Side-chain swaps in a minibinder for a Leptospira helix-turn-helix protein

The target is a DNA-binding helix-turn-helix protein from Leptospira, possibly just one domain of it.

Target sequence: MSNFVLTNLSQYIADQIKSLREGHNGGKGISQTDLAKHVSKNPNTISRWETGEYKPKSDDLYLLSKFFQVPISSFFPEENQENYNNLISNLKEKLSRKDIKEIINFIEFKIATRSIDIERKKPGRTRKQKSI

Starting minibinder sequence: SVEIRMKIFQIPYGDKTYILVLIEIKLPGEKEPYRFYLVVILKEDNTVEVYLFDENGNLQVEQIGQLDDEFEFDIILEPNGRKIRKTWLLTKVN

Every structure and every effect on binding described here comes from computation, not from measurement.

With the starting binder as the parent, what do Ile4Met and Glu70Lys do? The modelled interaction stays about the same. Binder residue 4 only grazes the target with either side chain. Glu70, in strand 6, lies against the target's Arg127 and Gln129 and shares a backbone hydrogen bond with Arg127, but it also sits near the like-charged Glu79. Lysine removes that pairing of like charges and gives up the other contacts, so the effects may cancel. The parent is kept.

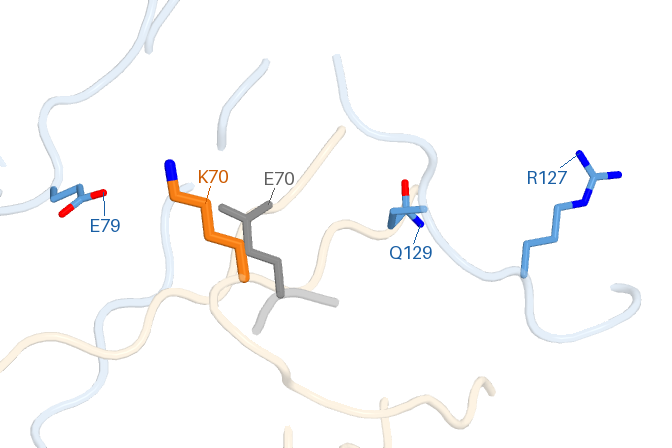
Glu70Lys beside the target's Glu79, Arg127 and Gln129, with the old side chain gray, the new one orange and target residues blue. Throughout, dashed lines are the polar contacts of just the one model drawn; some don't hold up in repeat predictions, and the text doesn't count them.

How does the binder respond to Tyr51Lys with Phe71Val? There is no real change in the modelled interaction. In strand 4, lysine rests against the target's Ile111 as tyrosine did, probably through its hydrocarbon stem. In strand 6, the smaller valine loses the contact Phe71 made with the target's Gly124. The binder shifts, and its Val39 meets the target's Ile107 as its Leu20 lets go. Neither ring seems essential, and the parent stays.

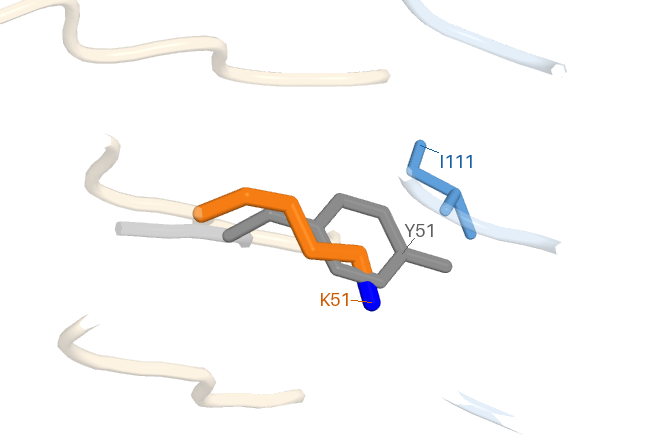
Tyr51Lys next to the target's Ile111.

What follows from Tyr13Leu, Ile19Met and Leu59Thr together? The modelled interaction gets weaker, and the variant is dropped. In the parent, Tyr13 of strand 1 lies across the target's helical Ile100, Lys101 and Ile104. Ile19 of strand 2 meets the target's Leu6, and the loop residue Leu59 meets its Arg114 and Ile118. The variant cannot be placed reliably, so its contacts are unknown. Disturbing several nonpolar patches at once is a plausible cause, but no single swap can be blamed.

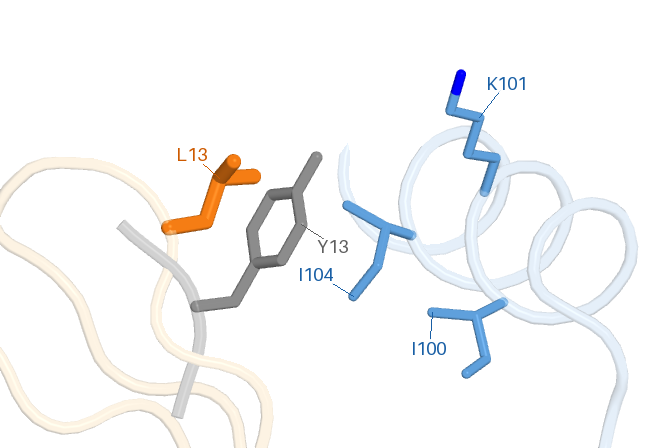
Tyr13Leu with the target's Ile100, Lys101 and Ile104.

Where do Asp15Ile, Thr87Tyr and Val93Ser leave the design? They leave the modelled interaction roughly level. Binder residue 15, in a loop, has no lasting target contact either way. Tyr87 keeps strand 7's backbone hydrogen bonds to the target's Leu9 and Ser10 and also reaches its Lys55. Ser93 keeps a backbone bond to the target's Asn3 but loses valine's nonpolar contact with Phe4 and Val5. The preserved backbone pairing may explain the tolerance. The swaps are not retained.

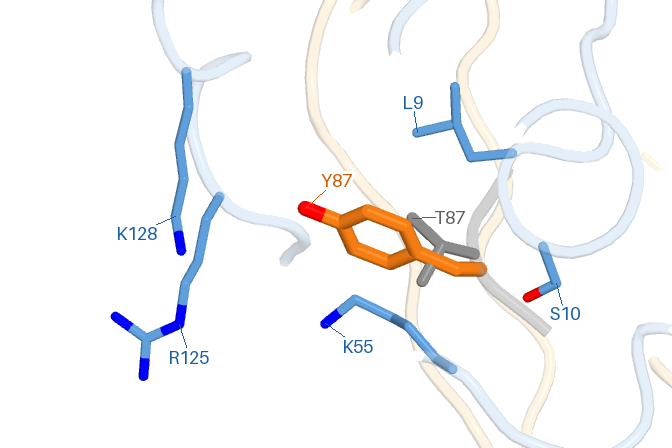
Thr87Tyr among the target's Leu9, Ser10 and Lys55.

What happens with Ile8Met and Leu20Phe? The modelled interaction holds steady. Ile8, in strand 1, only brushes the target's Leu87 and Ile88, whereas methionine settles against its Leu6. In strand 2, Phe20 extends leucine's contact with the target's Ile107 to Ile104, but the binder's Tyr18 loses Ile107. The larger ring seems mostly to redistribute contact over a nonpolar surface that is already covered, and the parent is unchanged.

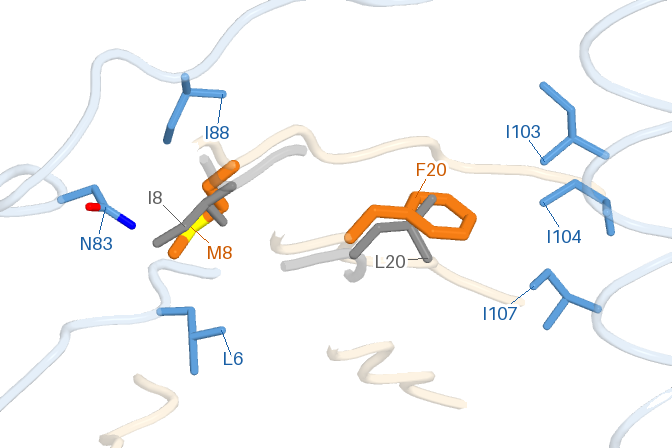
Ile8Met and Leu20Phe, with target residues including Leu6, Ile88, Ile104 and Ile107.

What is the effect of Glu72Phe and Leu89Trp? The modelled interaction is about as strong as before. Glu72, in strand 6, forms salt bridges with the target's Arg125 and Arg127 and a backbone bond with Arg125. Phenylalanine loses these and meets the target's Leu9 as the binder shifts. Trp89, in strand 7, keeps leucine's backbone bond to the target's Thr7 and contact with Leu9, and adds side-chain contact with Thr7 and Pro77. New nonpolar contact may offset the lost charge pairs. Neither swap goes forward.

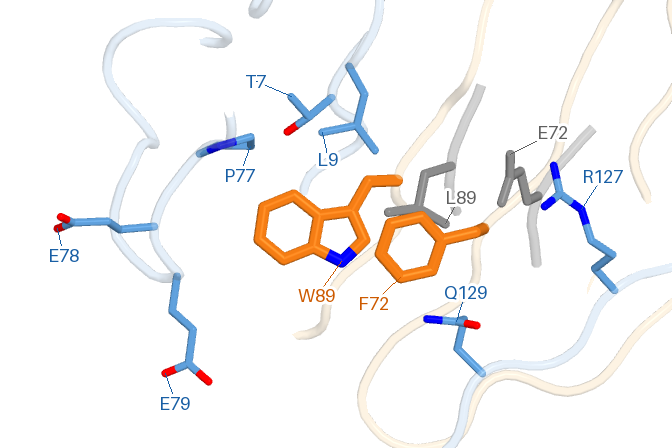
Leu89Trp and Glu72Phe, with target residues including Thr7, Leu9, Pro77 and Arg127.

How do Gln10Arg, Lys16Met and Glu62Leu fare? They make the modelled interaction weaker, so the parent stands. The parent's Gln10, in strand 1, touches the target's Ile88. Lys16 of strand 2 forms a salt bridge with the target's Glu108, and Glu62 of strand 5 does so with its Arg114 and Arg120. No trustworthy arrangement emerges for the variant. Methionine and leucine cannot pair with charges, which suggests a cause, although the added arginine could also contribute.

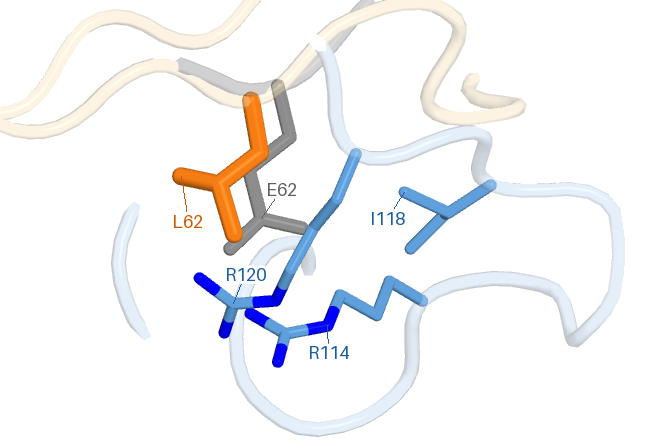
Glu62Leu near the target's Arg114, Ile118 and Arg120.

What if Thr87Tyr is paired with Ile19Trp? The modelled interaction hardly moves. Tyr87 again keeps its backbone bonds and reaches the target's Lys55. Trp19 covers the target's Phe4 as well as the Leu6 that isoleucine touched, so a large ring evidently fits here. Nearby contacts trade places: the binder's Val40 gains the target's Leu6 while its Phe73 loses it, which may be why the extra bulk brings no net benefit. The parent remains.

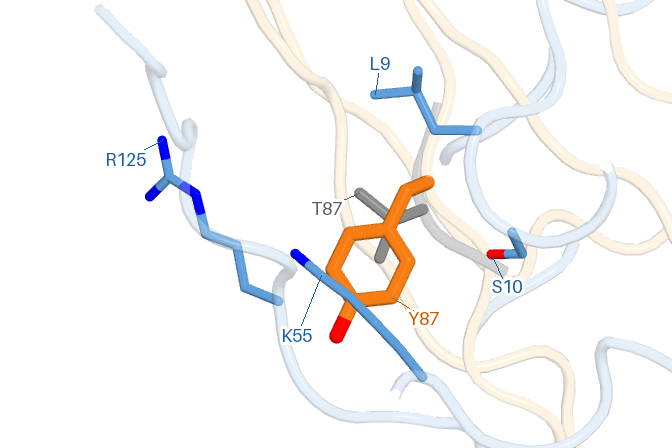
Thr87Tyr with the target's Leu9, Ser10, Lys55 and Arg125.

What comes of Pro12Asp and Glu72Asp? The modelled interaction is essentially unchanged. In strand 1, Asp12 loses proline's contact with the target's Lys92. Asp72 keeps the negative charge but is a carbon shorter, and it makes no stable contact with the target's Arg125 or Arg127. The contacts do not explain why these losses cost so little, though Glu72 has now twice proved replaceable. The variant is set aside.

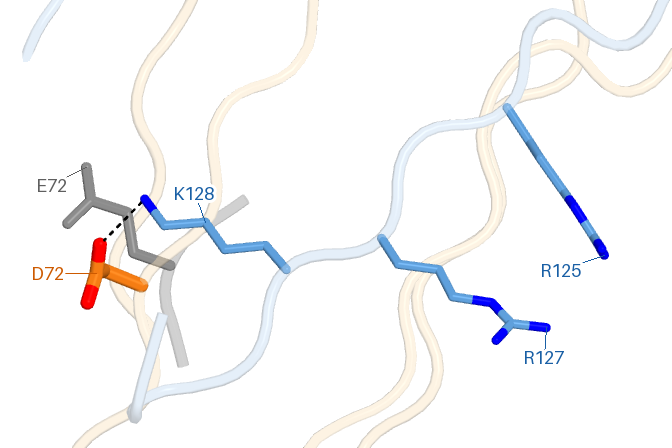
Glu72Asp beside the target's Arg125, Arg127 and Lys128.

How does a variant with Pro12Val, Arg82Lys and Lys83Asn compare? Its modelled interaction roughly matches the parent's, and it is not adopted. Valine at binder position 12 also gives up the target's Lys92. In the loop before strand 7, Lys82 preserves arginine's salt bridge to the target's Glu53 and no longer sits close to its positively charged Arg48. Asn83 loses only a glancing contact with Glu53. Either basic side chain appears to serve at position 82.

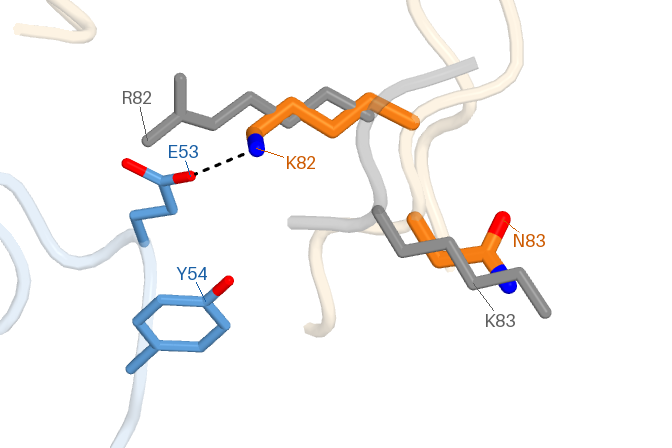
Arg82Lys and Lys83Asn near the target's Glu53 and Tyr54.

What do Asp68Ser, Arg85Ser and Lys92Glu bring? They bring no clear change in the modelled interaction. The binder's loop residue 68 trades a salt bridge with the target's Lys128 for a hydrogen bond to the backbone of Arg127. In strand 7, Ser85 loses the backbone bond to the target's Glu53, while Glu92 touches its Phe4 just as lysine did, suggesting that charge matters little for that contact. The parent carries on.

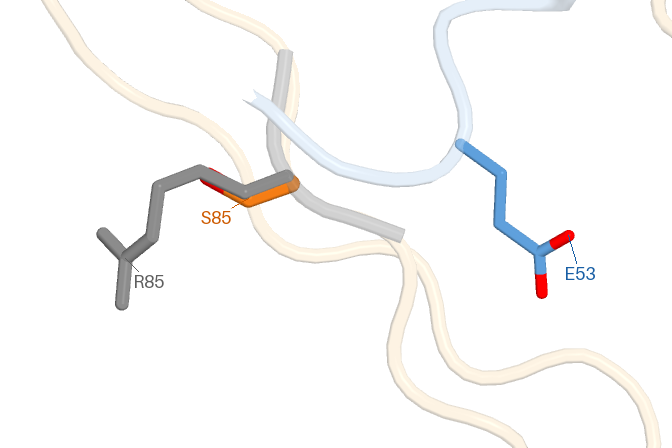
Arg85Ser next to the target's Glu53.

What is the result of Ile11Trp with Leu59His? The modelled interaction comes out about even. Ile11, in strand 1, sits against the target's Leu91 and Ile104, whereas tryptophan reaches Leu95, Ile100 and Ile103. The binder's Phe9, Tyr13 and Leu20 each lose contact with this nonpolar surface, so the large ring may gain ground at its neighbors' expense. His59 keeps the target's Arg114 but not Ile118. Both swaps are left behind.

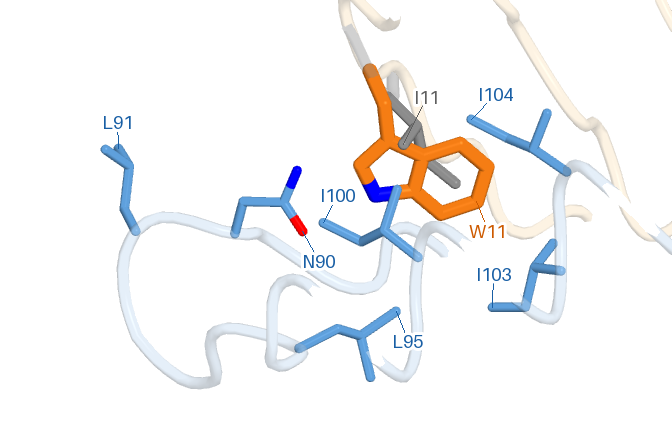
Ile11Trp among target residues including Leu91, Leu95, Ile100, Ile103 and Ile104.

What happens when Met6Glu, Asp68Ala and Asp69Ser are combined? The modelled interaction gets stronger, and this variant becomes the parent. In strand 1, Glu6 hydrogen-bonds to the target's Asn8, which methionine merely touched, and a polar partner suits that amide. Ala68 gives up the salt bridge to the target's Lys128. Ser69, in strand 6, keeps the backbone bond to the target's Arg127 and contact with Lys128, but loses Gln129. The new hydrogen bond is the most visible gain, yet the credit belongs to the swaps as a group.

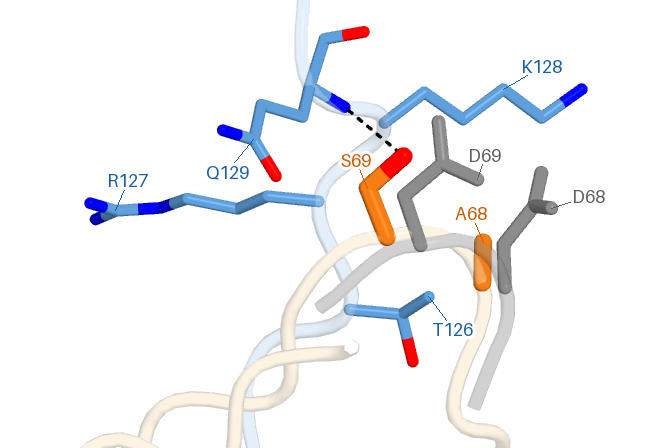
Asp69Ser and Asp68Ala along the target's Thr126, Arg127, Lys128 and Gln129.

On this parent, how do Tyr18Gly and Gln60Met perform? The modelled interaction gets weaker. Tyr18, in strand 2, covers the target's Ile104, Ile107 and Glu108 and hydrogen-bonds to Glu108, matching a surface that is part nonpolar and part charged. Glycine does none of this and tends to destabilize strands. The binder shifts, picking up other contacts but losing the salt bridge from its Lys16 to Glu108. Binder residue 60 stays clear of the target either way, so the missing tyrosine is the likelier cause. The variant is discarded.

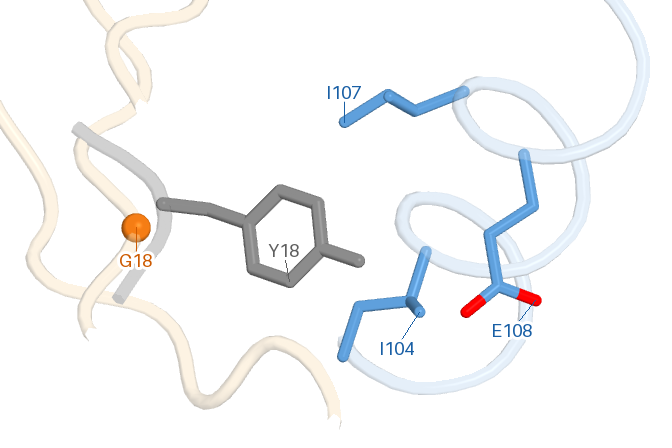
Tyr18Gly facing the target's Ile104, Ile107 and Glu108.

What about Ile19Asn with Trp88Pro? The modelled interaction gets much weaker, and the parent is kept. The binder's Ile19 and Trp88 both lie against the target's Leu6, with Trp88 also covering Thr7 and Asn8. The variant has no dependable placement, so the reasons are inferred. Asparagine puts a polar group beside a leucine. Proline removes a broad ring and probably distorts strand 7 between residues 87 and 89, whose backbones bond to the target. Either swap, or both, could be responsible.

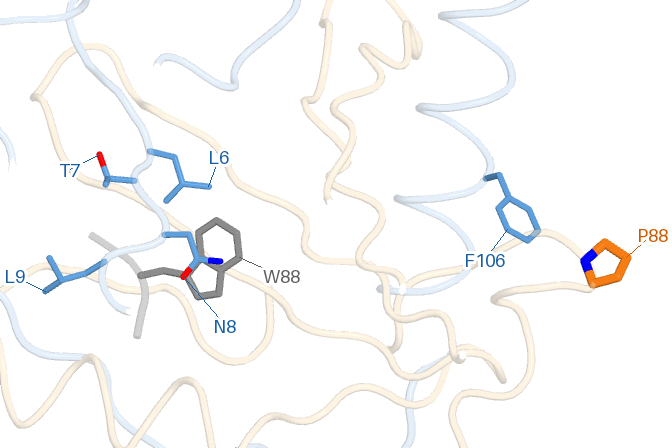
Trp88Pro, with the variant overlaid on the parent's pose, near the target's Leu6, Thr7, Asn8 and Leu9.

How do Ser69Asp and Lys86Gln affect the design? The modelled interaction gets much stronger, making this variant the parent. Restoring the binder's Asp69 recovers contact with the target's Gln129 and a hydrogen bond to its backbone, and returns a negative charge to the neighborhood of Arg127 and Lys128. In strand 7, Gln86 loses lysine's hydrogen bonds to the target's Gln11 and Gly52 and only skims the surface. Removing a positive charge may help against this lysine- and arginine-rich target. Still, the contacts do not fully explain so large a gain, and neither swap is tested alone.

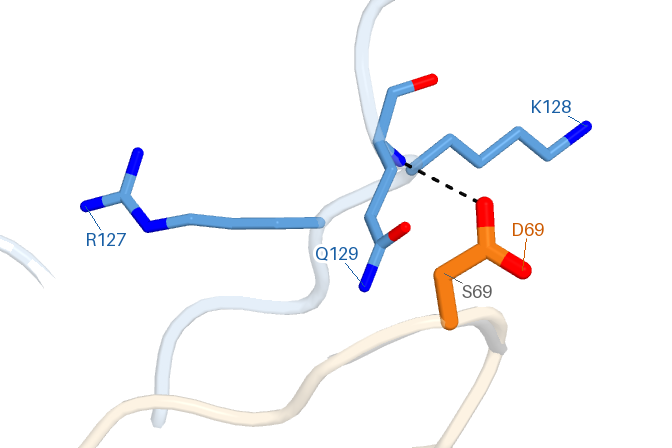
Ser69Asp beside the target's Arg127, Lys128 and Gln129.

What do Phe9Tyr and Gln63Leu do from here? The modelled interaction shows little difference. In strand 1, Tyr9 lies against the target's Ser89 and Leu91 as phenylalanine did, and its hydroxyl finds no new partner on the target. In strand 5, Leu63 touches the target's Lys122 as glutamine did, while the binder's Ile64 gains a backbone bond to that lysine. With the side-chain contacts essentially repeated, the parent stays.

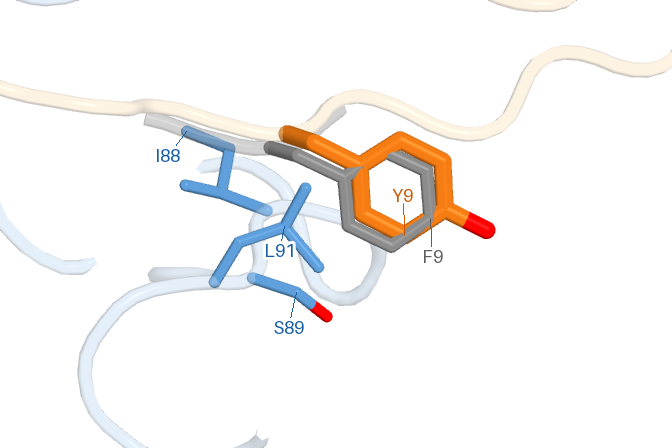
Phe9Tyr with the target's Ile88, Ser89 and Leu91.

How do Ile64Glu, Glu70Ser and Arg85Thr turn out? The modelled interaction is again about level, and the swaps are not kept. In strand 5, Glu64 forms a backbone bond with the target's Gly124, which isoleucine only brushed. The binder's Ser70 and Thr85 retain their backbone bonds to the target's Arg127 and Glu53, respectively. These positions work through the main chain, which probably explains why quite different side chains serve.

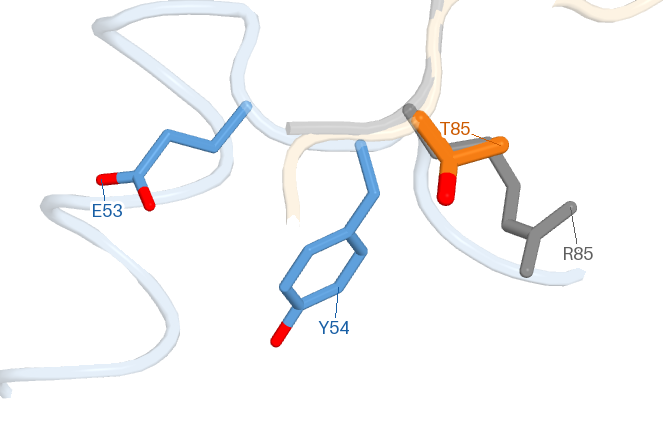
Arg85Thr near the target's Glu53 and Tyr54.

The best design overall carries Met6Glu, Asp68Ala and Lys86Gln, with Asp69 back as it began. Its modelled interaction is much stronger than the starting binder's, and its interface is predicted with confidence.

Final minibinder sequence: SVEIREKIFQIPYGDKTYILVLIEIKLPGEKEPYRFYLVVILKEDNTVEVYLFDENGNLQVEQIGQLADEFEFDIILEPNGRKIRQTWLLTKVN

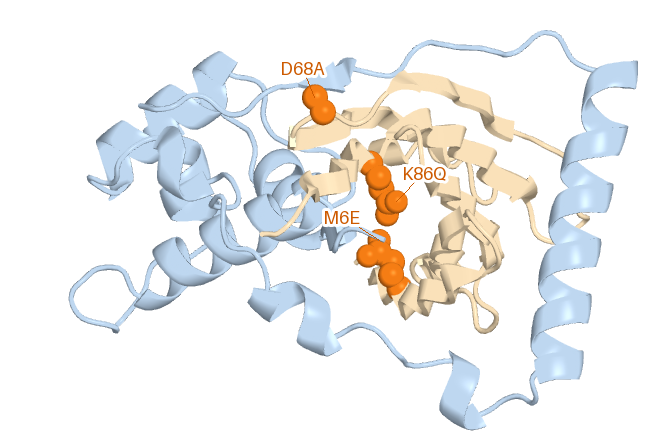
The whole final complex, with the target pale blue, the binder pale orange and side chains that differ from the start as orange spheres.

For this target, the predictions favor a binder that pairs backbone to backbone with its extended segments. Binder residues 87 to 93 run along the target's Asn3 to Ser10, and residues 69 to 72 run along its Arg125 to Gln129. Hydrophobic side chains at binder positions 19 and 88 cover the target's Leu6. Aromatic or aliphatic residues at 9, 11, 13, 18 and 20 cover the helical surface from the target's Leu91 to Glu108, where Tyr18 offers both a ring and a hydrogen bond.

Around these patches, the favored binder keeps Lys16 opposite the target's Glu108, Glu62 opposite its Arg114 and Asp69 by its basic tail, together with a hydrogen-bonding Glu6, a small neutral Ala68 and an uncharged Gln86. Binder positions 12, 70, 72 and 85 are more forgiving, and extra bulk at 11, 19, 20, 87 or 89 brings no predicted gain. The predictions argue against glycine at 18, proline in the paired part of strand 7, a polar residue at 19, and removing the charges at 16 and 62 together, although each of these warnings comes from a variant with more than one swap.